Minibinder variants against a Flavobacterium DUF4168 domain-containing protein

The target is a DUF4168 domain-containing protein from Flavobacterium: MKKIIALFVIMLAFGATANAQQKKAAAQTATQQPADADAAVNQAAAKDMGLLSETVKLTDDQNKNLKRLFQTKHKMLATPNLTEERKGVIYQNIETKLKSVLDADQIAKLDSNPELLKKLTH

The starting minibinder is: SARRELRRLVGKMAKADPTLEQIKEARSLFRQVRDDPRASRLIFSLYFILPEAGSAVPDSDVELKREIAELAGEVGAALEKLERERAAANN

The two are predicted to dock like this:
């Protein structure tokens, strides 16, 4: 965890050191606490879980795995300066993991609801 | 080829939590392709998979957590390098 957080901080600092406004950007970032960002991620993941549960019944193990997956999705999508190519990789990996956790009947229900599938993977 | 082998391994790790052996193999294969721009999407897939996988590892499995974190650091550095090279090429 610390090494991954340090990588994100290094990338932001690297971009900021190339910009004359790096002190202002750092101060602006410091006013927004990490706890607020975690709460937003958890809330967004809870919305994803609610949407999925309206269509498919999930086991306890599926709920646990998918909550973690959706939290990771929202954390990764919050990365600054994501290219469209990298967003596409995230969407593809979310769909792959989502379908690997679900059974065939659950997958069939999702495949017949492409708007829901798009909301869950994006 | 190392890129094809890594793609197969990343596909397995995207579907199920990786074993220590898979992480060590992924590190070896990643090092063979980390400078290849054709592997950029595959390297980013690995970057996505590793934090998710690490969060599922019990705290008692210290070696697996450490190996995942070390590989994630190497993968992140490779993506930074590829991003700098892409930005420089566009100027």
């Amino acid at each position: 965890m610390k090494k991954i957080i340090a990588l994100f901080v290094i990338m932001l600092a690297f971009g900021a050191t190339a910009n004359a406004q790096q002190k202002k950007a750092a101060a602006q970032t410091a006013t927004q606490q990490p706890a607020d960002a975690d709460a937003a991620v958890n809330q967004a993941a809870a919305k994803d879980m609610g949407l999925l549960s309206e269509t498919v019944k999930l086991t306890d193990d599926q709920n646990k795995n998918l909550k973690r997956l959706f939290q990771t999705k929202h954390k990764m999508l919050a990365t600054p300066n994501l290219t469209e190519e990298r967003k596409g990789v995230i969407y593809q990996n979310i769909e792959t993991k989502l379908k690997s956790v679900l059974d065939a009947d659950q997958i069939a229900k999702l495949d017949s609801n492409p708007e829901l599938l798009k909301k869950l993977t994006h | 080829s190392a890129r094809r082998e890594l793609r197969r391994l990343v596909g397995k790790m995207a579907k199920a939590d990786p074993t220590l052996e898979q992480i060590k193999e992924a590190r070896s294969l990643f090092r063979q392709v980390r400078d290849d721009p054709r592997a950029s999407r595959l390297i980013f897939s690995l970057y996505f998979i590793l934090p998710e996988a690490g969060s599922a590892v019990p705290d008692s499995d210290v070696e697996l957590k450490r190996e995942i974190a070390e590989l994630a650091g190497e993968v992140g550095a490779a993506l930074e390098k590829l991003e700098r090279e892409r930005a420089a090429a566009n100027n």

All structures and effects on binding described here are computed, not measured.

The first round makes p.Phe48Arg in the binder's third helix, where the ring lies against target Thr72, Met76, Ile90, Asn93 and Ile94. Is this predicted to improve on the starting design? No, it is a long step backward. The model finds no reliable way to dock the variant, probably because a charged side chain suits this largely nonpolar patch poorly. The starting design remains the parent, the best design so far and the one that receives the next mutations.

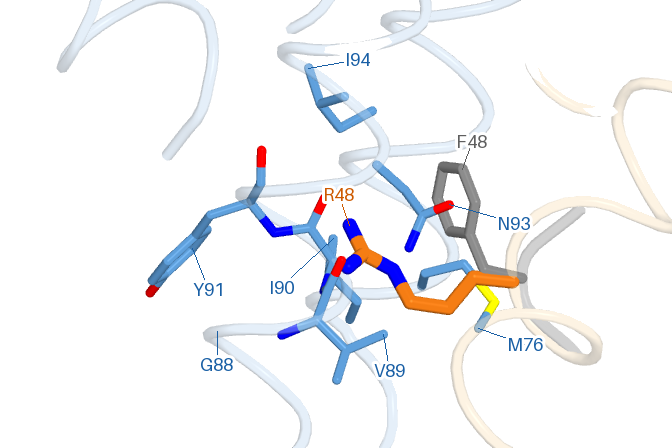
Binder p.Phe48Arg, with the old side chain gray, the new one orange, and target residues including Met76, Ile90 and Ile94 blue. Only one of the repeated predictions is pictured each time, with dashes for its possible hydrogen bonds; the discussion ignores those that don't recur across predictions.

The next round pairs p.Asp17Lys with p.Arg41Lys. Binder Asp17, in a loop, forms a salt bridge with target Lys97, while Arg41, in helix 3, touches target Glu85 and Val89 and hydrogen-bonds to Gln92. Is predicted binding diminished? Yes, greatly, and the parent stays. No dependable complex emerges. Repulsion between binder Lys17 and target Lys97 is plausible, but the two mutations cannot be judged separately.

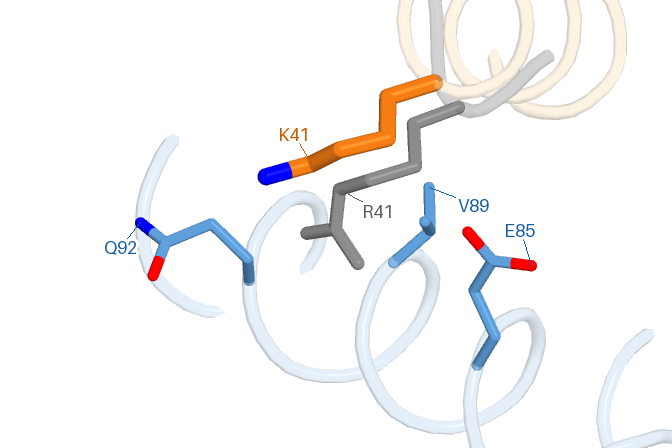
Binder p.Arg41Lys with target Glu85, Val89 and Gln92.

In helix 1, p.Lys15Tyr replaces a lysine that rests against target Ser100 and makes a backbone hydrogen bond to it. Does modelled binding go up, go down or stay flat? Down, so lysine stays. The variant's placement is uncertain, leaving no contacts to explain the loss.

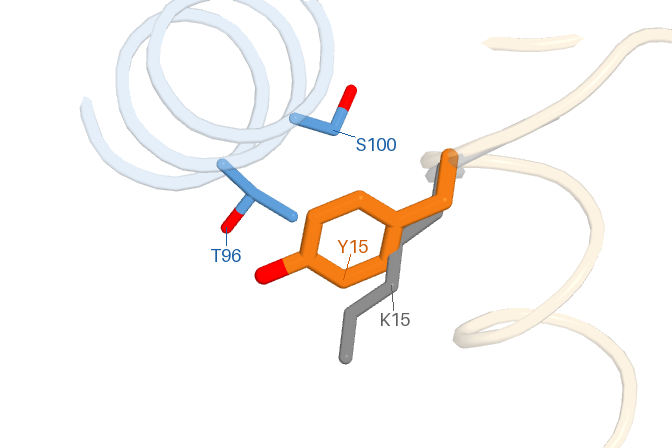
Binder p.Lys15Tyr with target Thr96 and Ser100.

Now take p.Arg41Leu with p.Glu52Asp, both in helix 3. Binder Arg41 meets target Glu85, Val89 and Gln92, and Glu52 pairs with target Arg68 and touches Thr72. Is this variant expected to bind less well than the parent? No, better, and both mutations carry forward. Leu41 lies against target Glu85, Arg86 and Val89, Asp52 keeps the Thr72 contact without the salt bridge, and binder Phe44 reaches target Leu82. This round alone cannot divide the credit.

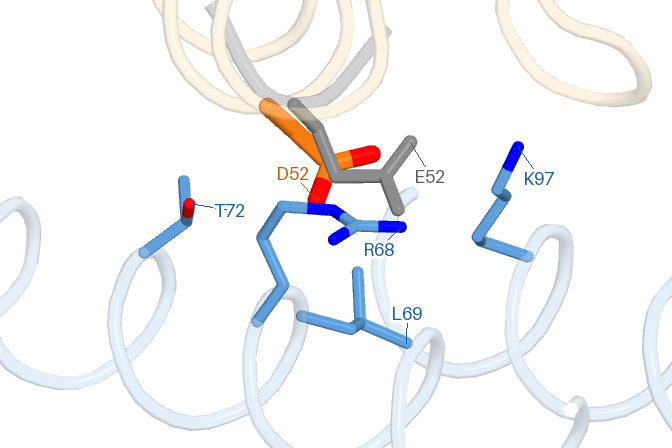
Binder p.Glu52Asp with target Arg68, Leu69, Thr72 and Lys97.

Consider p.Tyr47Ile with p.Gly73Val. Binder Tyr47, in helix 3, leans on target Met76, while Gly73, in helix 4, has no lasting target contact. Would this be a stronger or a weaker candidate? Weaker, the prediction says, and neither is kept. Ile47 still meets Met76 and Val73 makes no steady contact, but the binder shifts: its Ser45 loses a hydrogen bond to target Asn93, and its Phe48 leaves target Ile90. Either mutation could be responsible.

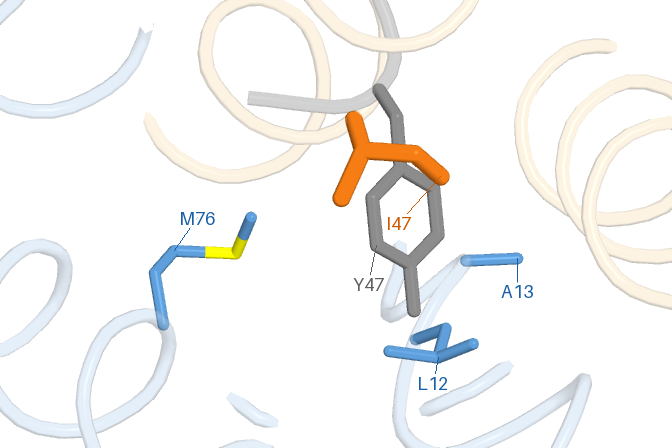
Binder p.Tyr47Ile with target Leu12, Ala13 and Met76.

The mutation p.Asp52Glu restores glutamate where aspartate touches target Thr72. Is it predicted to be an improvement? No, it is a large setback, and Asp52 stays. Glu52 only grazes target Arg68, Thr72 and Lys97, and as the binder moves, its Phe44 loses target Leu82 and its Ser55 loses Arg68. Since the charge is unchanged, the shorter side chain seems to fit better, at least alongside binder Leu41.

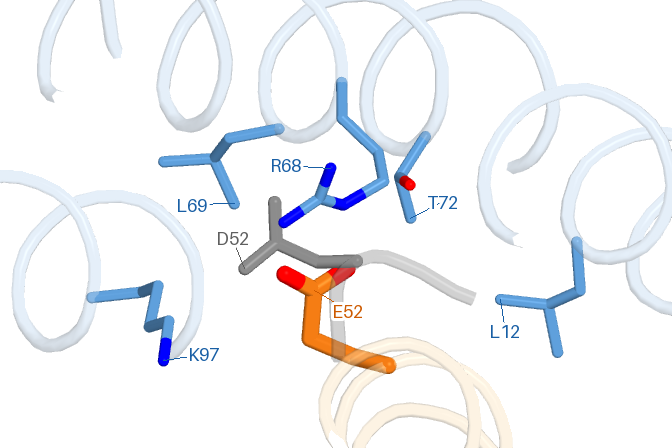
Binder p.Asp52Glu with target Arg68, Leu69, Thr72 and Lys97.

Next come p.Ala56Met and p.Ala72Leu. Binder Ala56, in helix 3, brushes target Arg68, and Ala72, in helix 4, has no steady target partner. Is computed binding diminished? Yes, sharply, so both alanines remain. Neither larger side chain adds a firm contact, while binder Ser45 loses its bond to target Asn93 and binder Ser55 parts from Arg68. Extra bulk at either site may disturb how helix 3 sits.

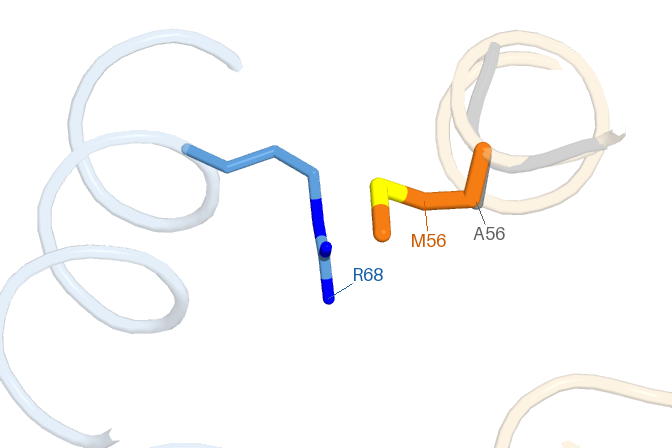
Binder p.Ala56Met with target Arg68.

In helix 4, p.Glu83Asp shortens a side chain that paired with target Arg86 in the starting design but has no stable contact in the parent. Up, down or flat for predicted binding? Up, and this becomes the parent. The binder repositions, and Asp83 forms a salt bridge with target Arg86. The shorter, less flexible acid may hold its charge in a more useful place.

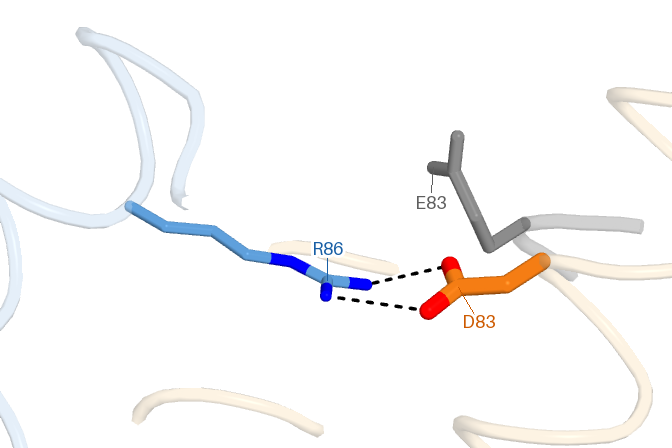
Binder p.Glu83Asp with target Arg86.

Back in helix 3, p.Ser40Glu replaces a serine that scarcely reaches target Arg86. Should we expect this variant to bind less well? No, it is predicted to bind better, and it is kept. With another shift of the binder, Glu40 lies along target Arg86 and forms a salt bridge to it. Glutamate probably supplies the reach and charge that serine lacks.

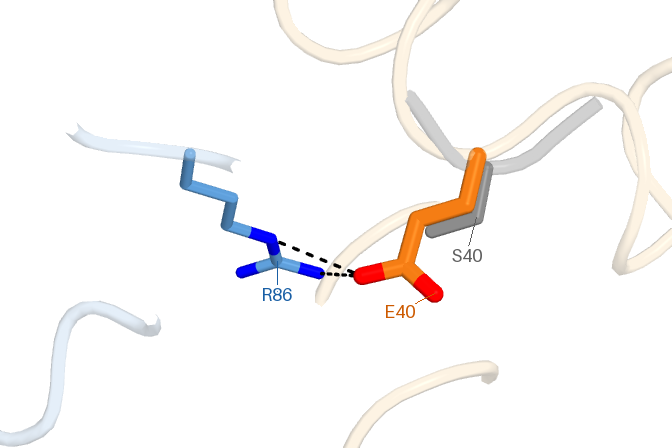
Binder p.Ser40Glu with target Arg86.

With p.Tyr47Trp, a larger ring replaces the one resting on target Met76. Is this a stronger or a weaker candidate? Weaker in the model, so tyrosine stays. Trp47 keeps the Met76 contact, but the binder moves, as it does in the Ile47 variant. Tyrosine's shape may seat it better, though the contacts do not show why.

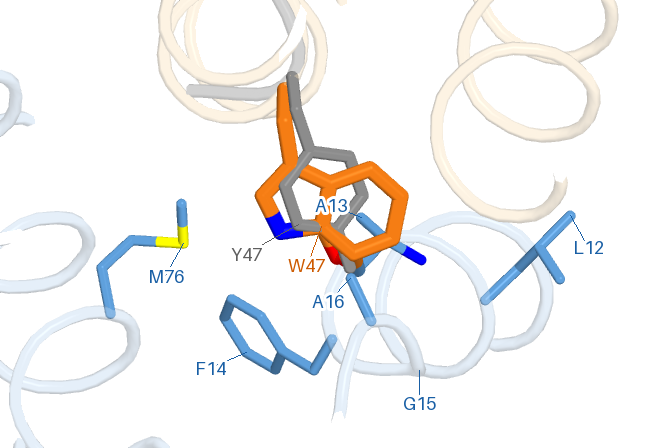
Binder p.Tyr47Trp with target residues including Phe14 and Met76.

Now p.Asp83Tyr puts an aromatic ring in place of an acid paired with target Arg86. Does the model predict an improvement? No, a steep decline, and the parent stands. The binder shifts, and Tyr83 touches and hydrogen-bonds to target Asn81. These new contacts apparently cannot make up for the salt bridge.

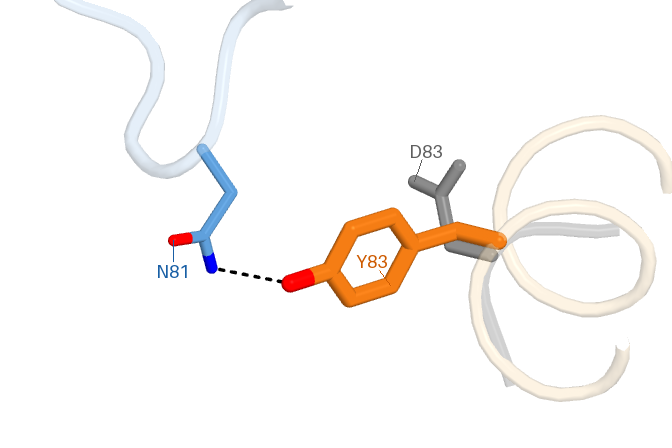
Binder p.Asp83Tyr with target Asn81.

The mutation p.Ala56Ser adds a hydroxyl to a residue in faint contact with target Arg68. Is predicted binding diminished? Yes, and alanine is retained. Ser56 touches Arg68 just as faintly, but the binder moves and its Lys15 loses the backbone hydrogen bond to target Ser100. The local contacts offer no explanation, although serine's lower preference for helices could contribute.

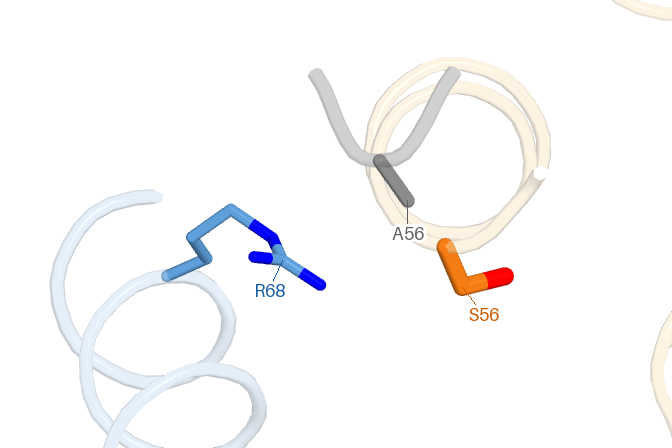
Binder p.Ala56Ser with target Arg68.

In the current parent, binder Asp52 holds target Arg68 through a salt bridge and a backbone hydrogen bond. Is modelled binding up, down or flat after p.Asp52Trp? Far down, and the mutation is dropped. Trp52 settles against target Leu69 and Lys97 in a shifted complex, both links to Arg68 disappear, and binder Ser55 loses that arginine too. Together with the glutamate result, this suggests that both short length and negative charge matter here.

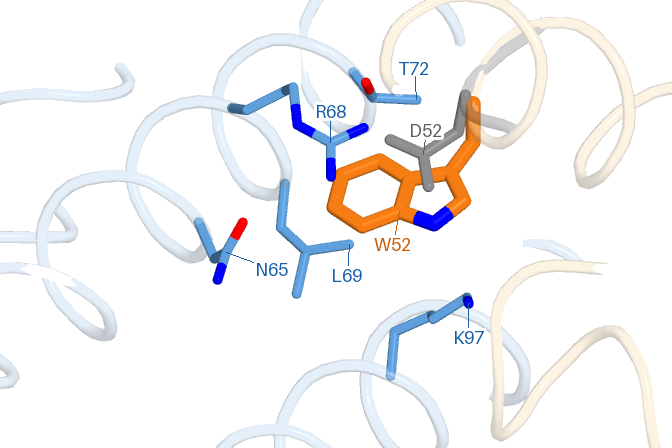
Binder p.Asp52Trp with target Asn65, Arg68, Leu69, Thr72 and Lys97.

Another round combines p.Ala16Val and p.Leu41Met. Binder Ala16, in a loop, skims target Lys97, and Leu41 sits against target Glu85, Arg86 and Val89. Is the pair computed to bind less well than the parent? No, better, and both carry forward. Val16 and Met41 have the same partners as their predecessors. Elsewhere, binder Asp52 gains target Leu69, and binder Glu40 no longer lies closely along target Arg86. These small changes do not clearly explain the gain.

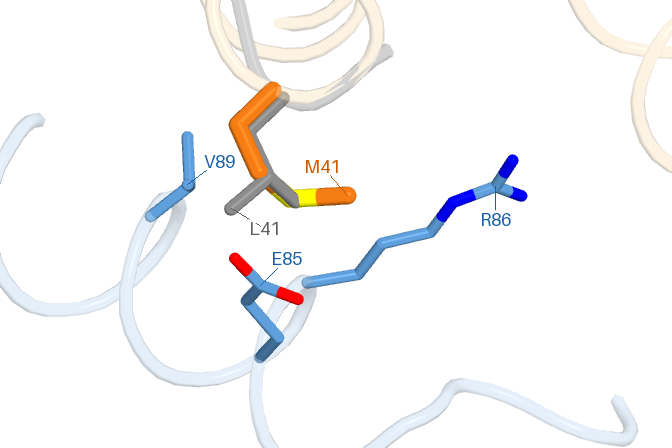
Binder p.Leu41Met with target Glu85, Arg86 and Val89.

Next, p.Phe48Ala removes a ring that now touches target Leu69, Thr72, Met76, Ile90, Asn93 and Ile94. A stronger candidate or a weaker one? Much weaker by prediction, so Phe48 stays. Ala48 makes only a backbone hydrogen bond to target Asn93. The binder shifts, and its Met41, Phe44 and Ser45 lose contacts with target Val89, Met76 and Asn93, respectively. With arginine also faring badly, the site seems to need bulk that is nonpolar.

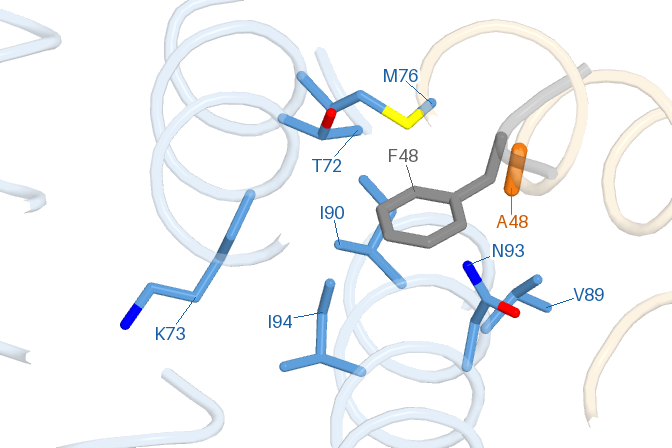
Binder p.Phe48Ala with target residues including Thr72, Met76, Ile90, Asn93 and Ile94.

In the loop, p.Asp17Pro replaces the acid paired with target Lys97. Is this a predicted improvement? No, it is a large step back and is not kept. Pro17 has no steady target contact, and binder Asp52 loses target Leu69 and Thr72. Both substitutions tried at position 17 remove the acid, which points to the salt bridge, though proline may also distort the loop.

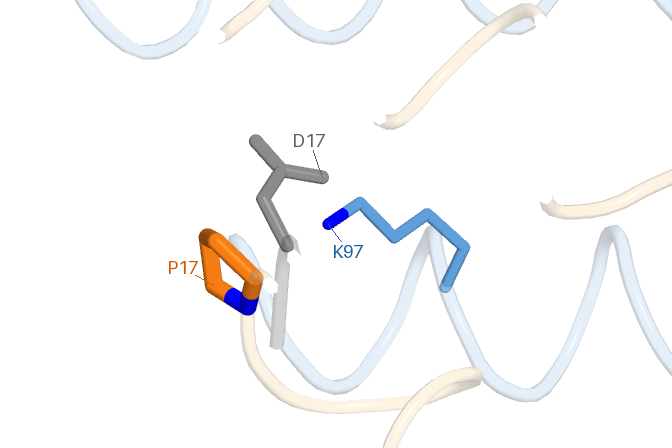
Binder p.Asp17Pro with target Lys97.

The mutation p.Met41Leu returns leucine to the position facing target Glu85, Arg86 and Val89. Is modelled binding diminished? No, it is about the same, and the parent keeps Met41. Leucine touches the same residues, so the two nonpolar side chains appear interchangeable. That suggests the earlier paired gain owes more to binder Val16, despite its slight contact.

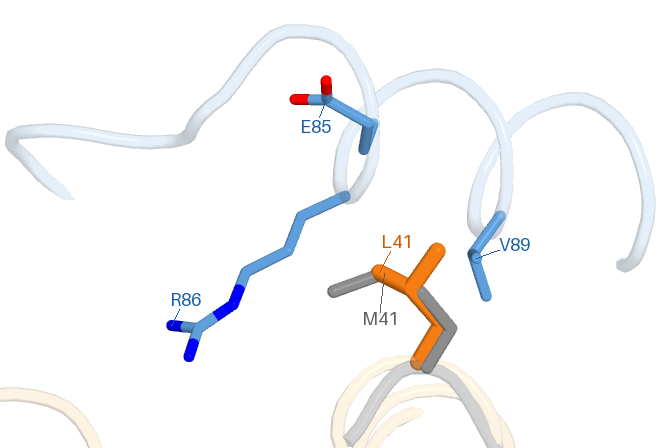
Binder p.Met41Leu with target Glu85, Arg86 and Val89.

In helix 3, p.Pro51Phe replaces a proline with no persistent target contact. Does predicted binding go up, go down or stay flat? Up, and the mutation is kept. Phe51 lies against target Thr72, Lys75 and Met76. As the binder adjusts, its Asp52 gains a hydrogen bond to target Thr72 and leaves Leu69. The ring probably extends the nonpolar contact beside binder Phe48, and removing proline may also steady the helix.

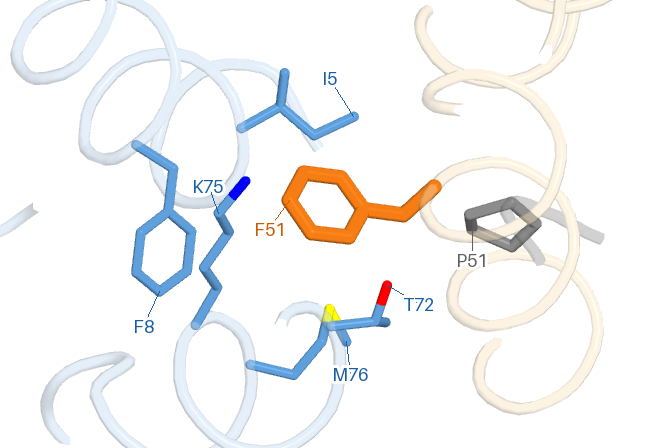
Binder p.Pro51Phe with target residues including Thr72, Lys75 and Met76.

The best design overall carries p.Ala16Val, p.Ser40Glu, p.Arg41Met, p.Pro51Phe, p.Glu52Asp and p.Glu83Asp. It is predicted to bind far better than the start, with a confidently modelled interface. Its sequence is: SARRELRRLVGKMAKVDPTLEQIKEARSLFRQVRDDPRAEMLIFSLYFILFDAGSAVPDSDVELKREIAELAGEVGAALEKLDRERAAANN

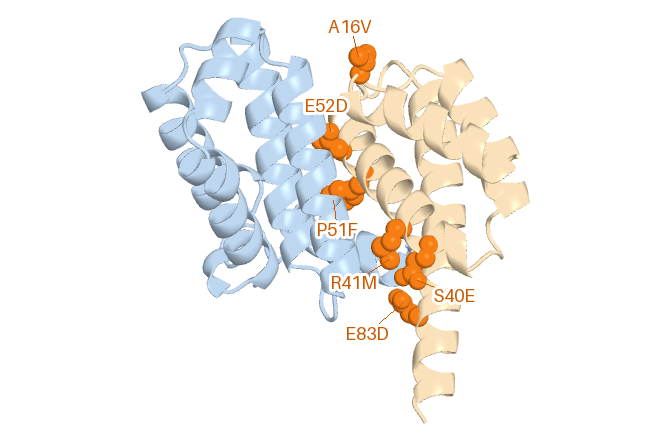
The whole final complex, with the target pale blue, the binder pale orange, and side chains that differ from the start as orange spheres.

What, then, does this target want from a binder? The predictions favor an aromatic face on binder helix 3. Phe48 is central, lying against target Leu69, Thr72, Met76, Ile90, Asn93 and Ile94, while binder Phe44, Tyr47 and Phe51 gather around target Met76. At binder position 41, methionine and leucine serve about equally well near target Val89.

Around that face, the predictions favor acids opposite the target's basic residues: binder Asp17 for target Lys97 and Arg68, binder Asp52 for target Arg68, and binder Glu40 and Asp83 for target Arg86. Length matters too, since aspartate outranks glutamate at positions 52 and 83. The hydrogen bonds from binder Ser45 to target Asn93 and from binder Lys15 to target Ser100 also seem worth preserving, as does binder Val16.

The predictions argue against shrinking or charging binder Phe48, giving up the acids at 17, 52 or 83, and the replacements tried for Lys15, Tyr47 and Ala56. A new aromatic ring is favored at position 51, where it adds contact beside the nonpolar patch, but not at 15, 52 or 83, where it replaces a charged residue already engaged with the target.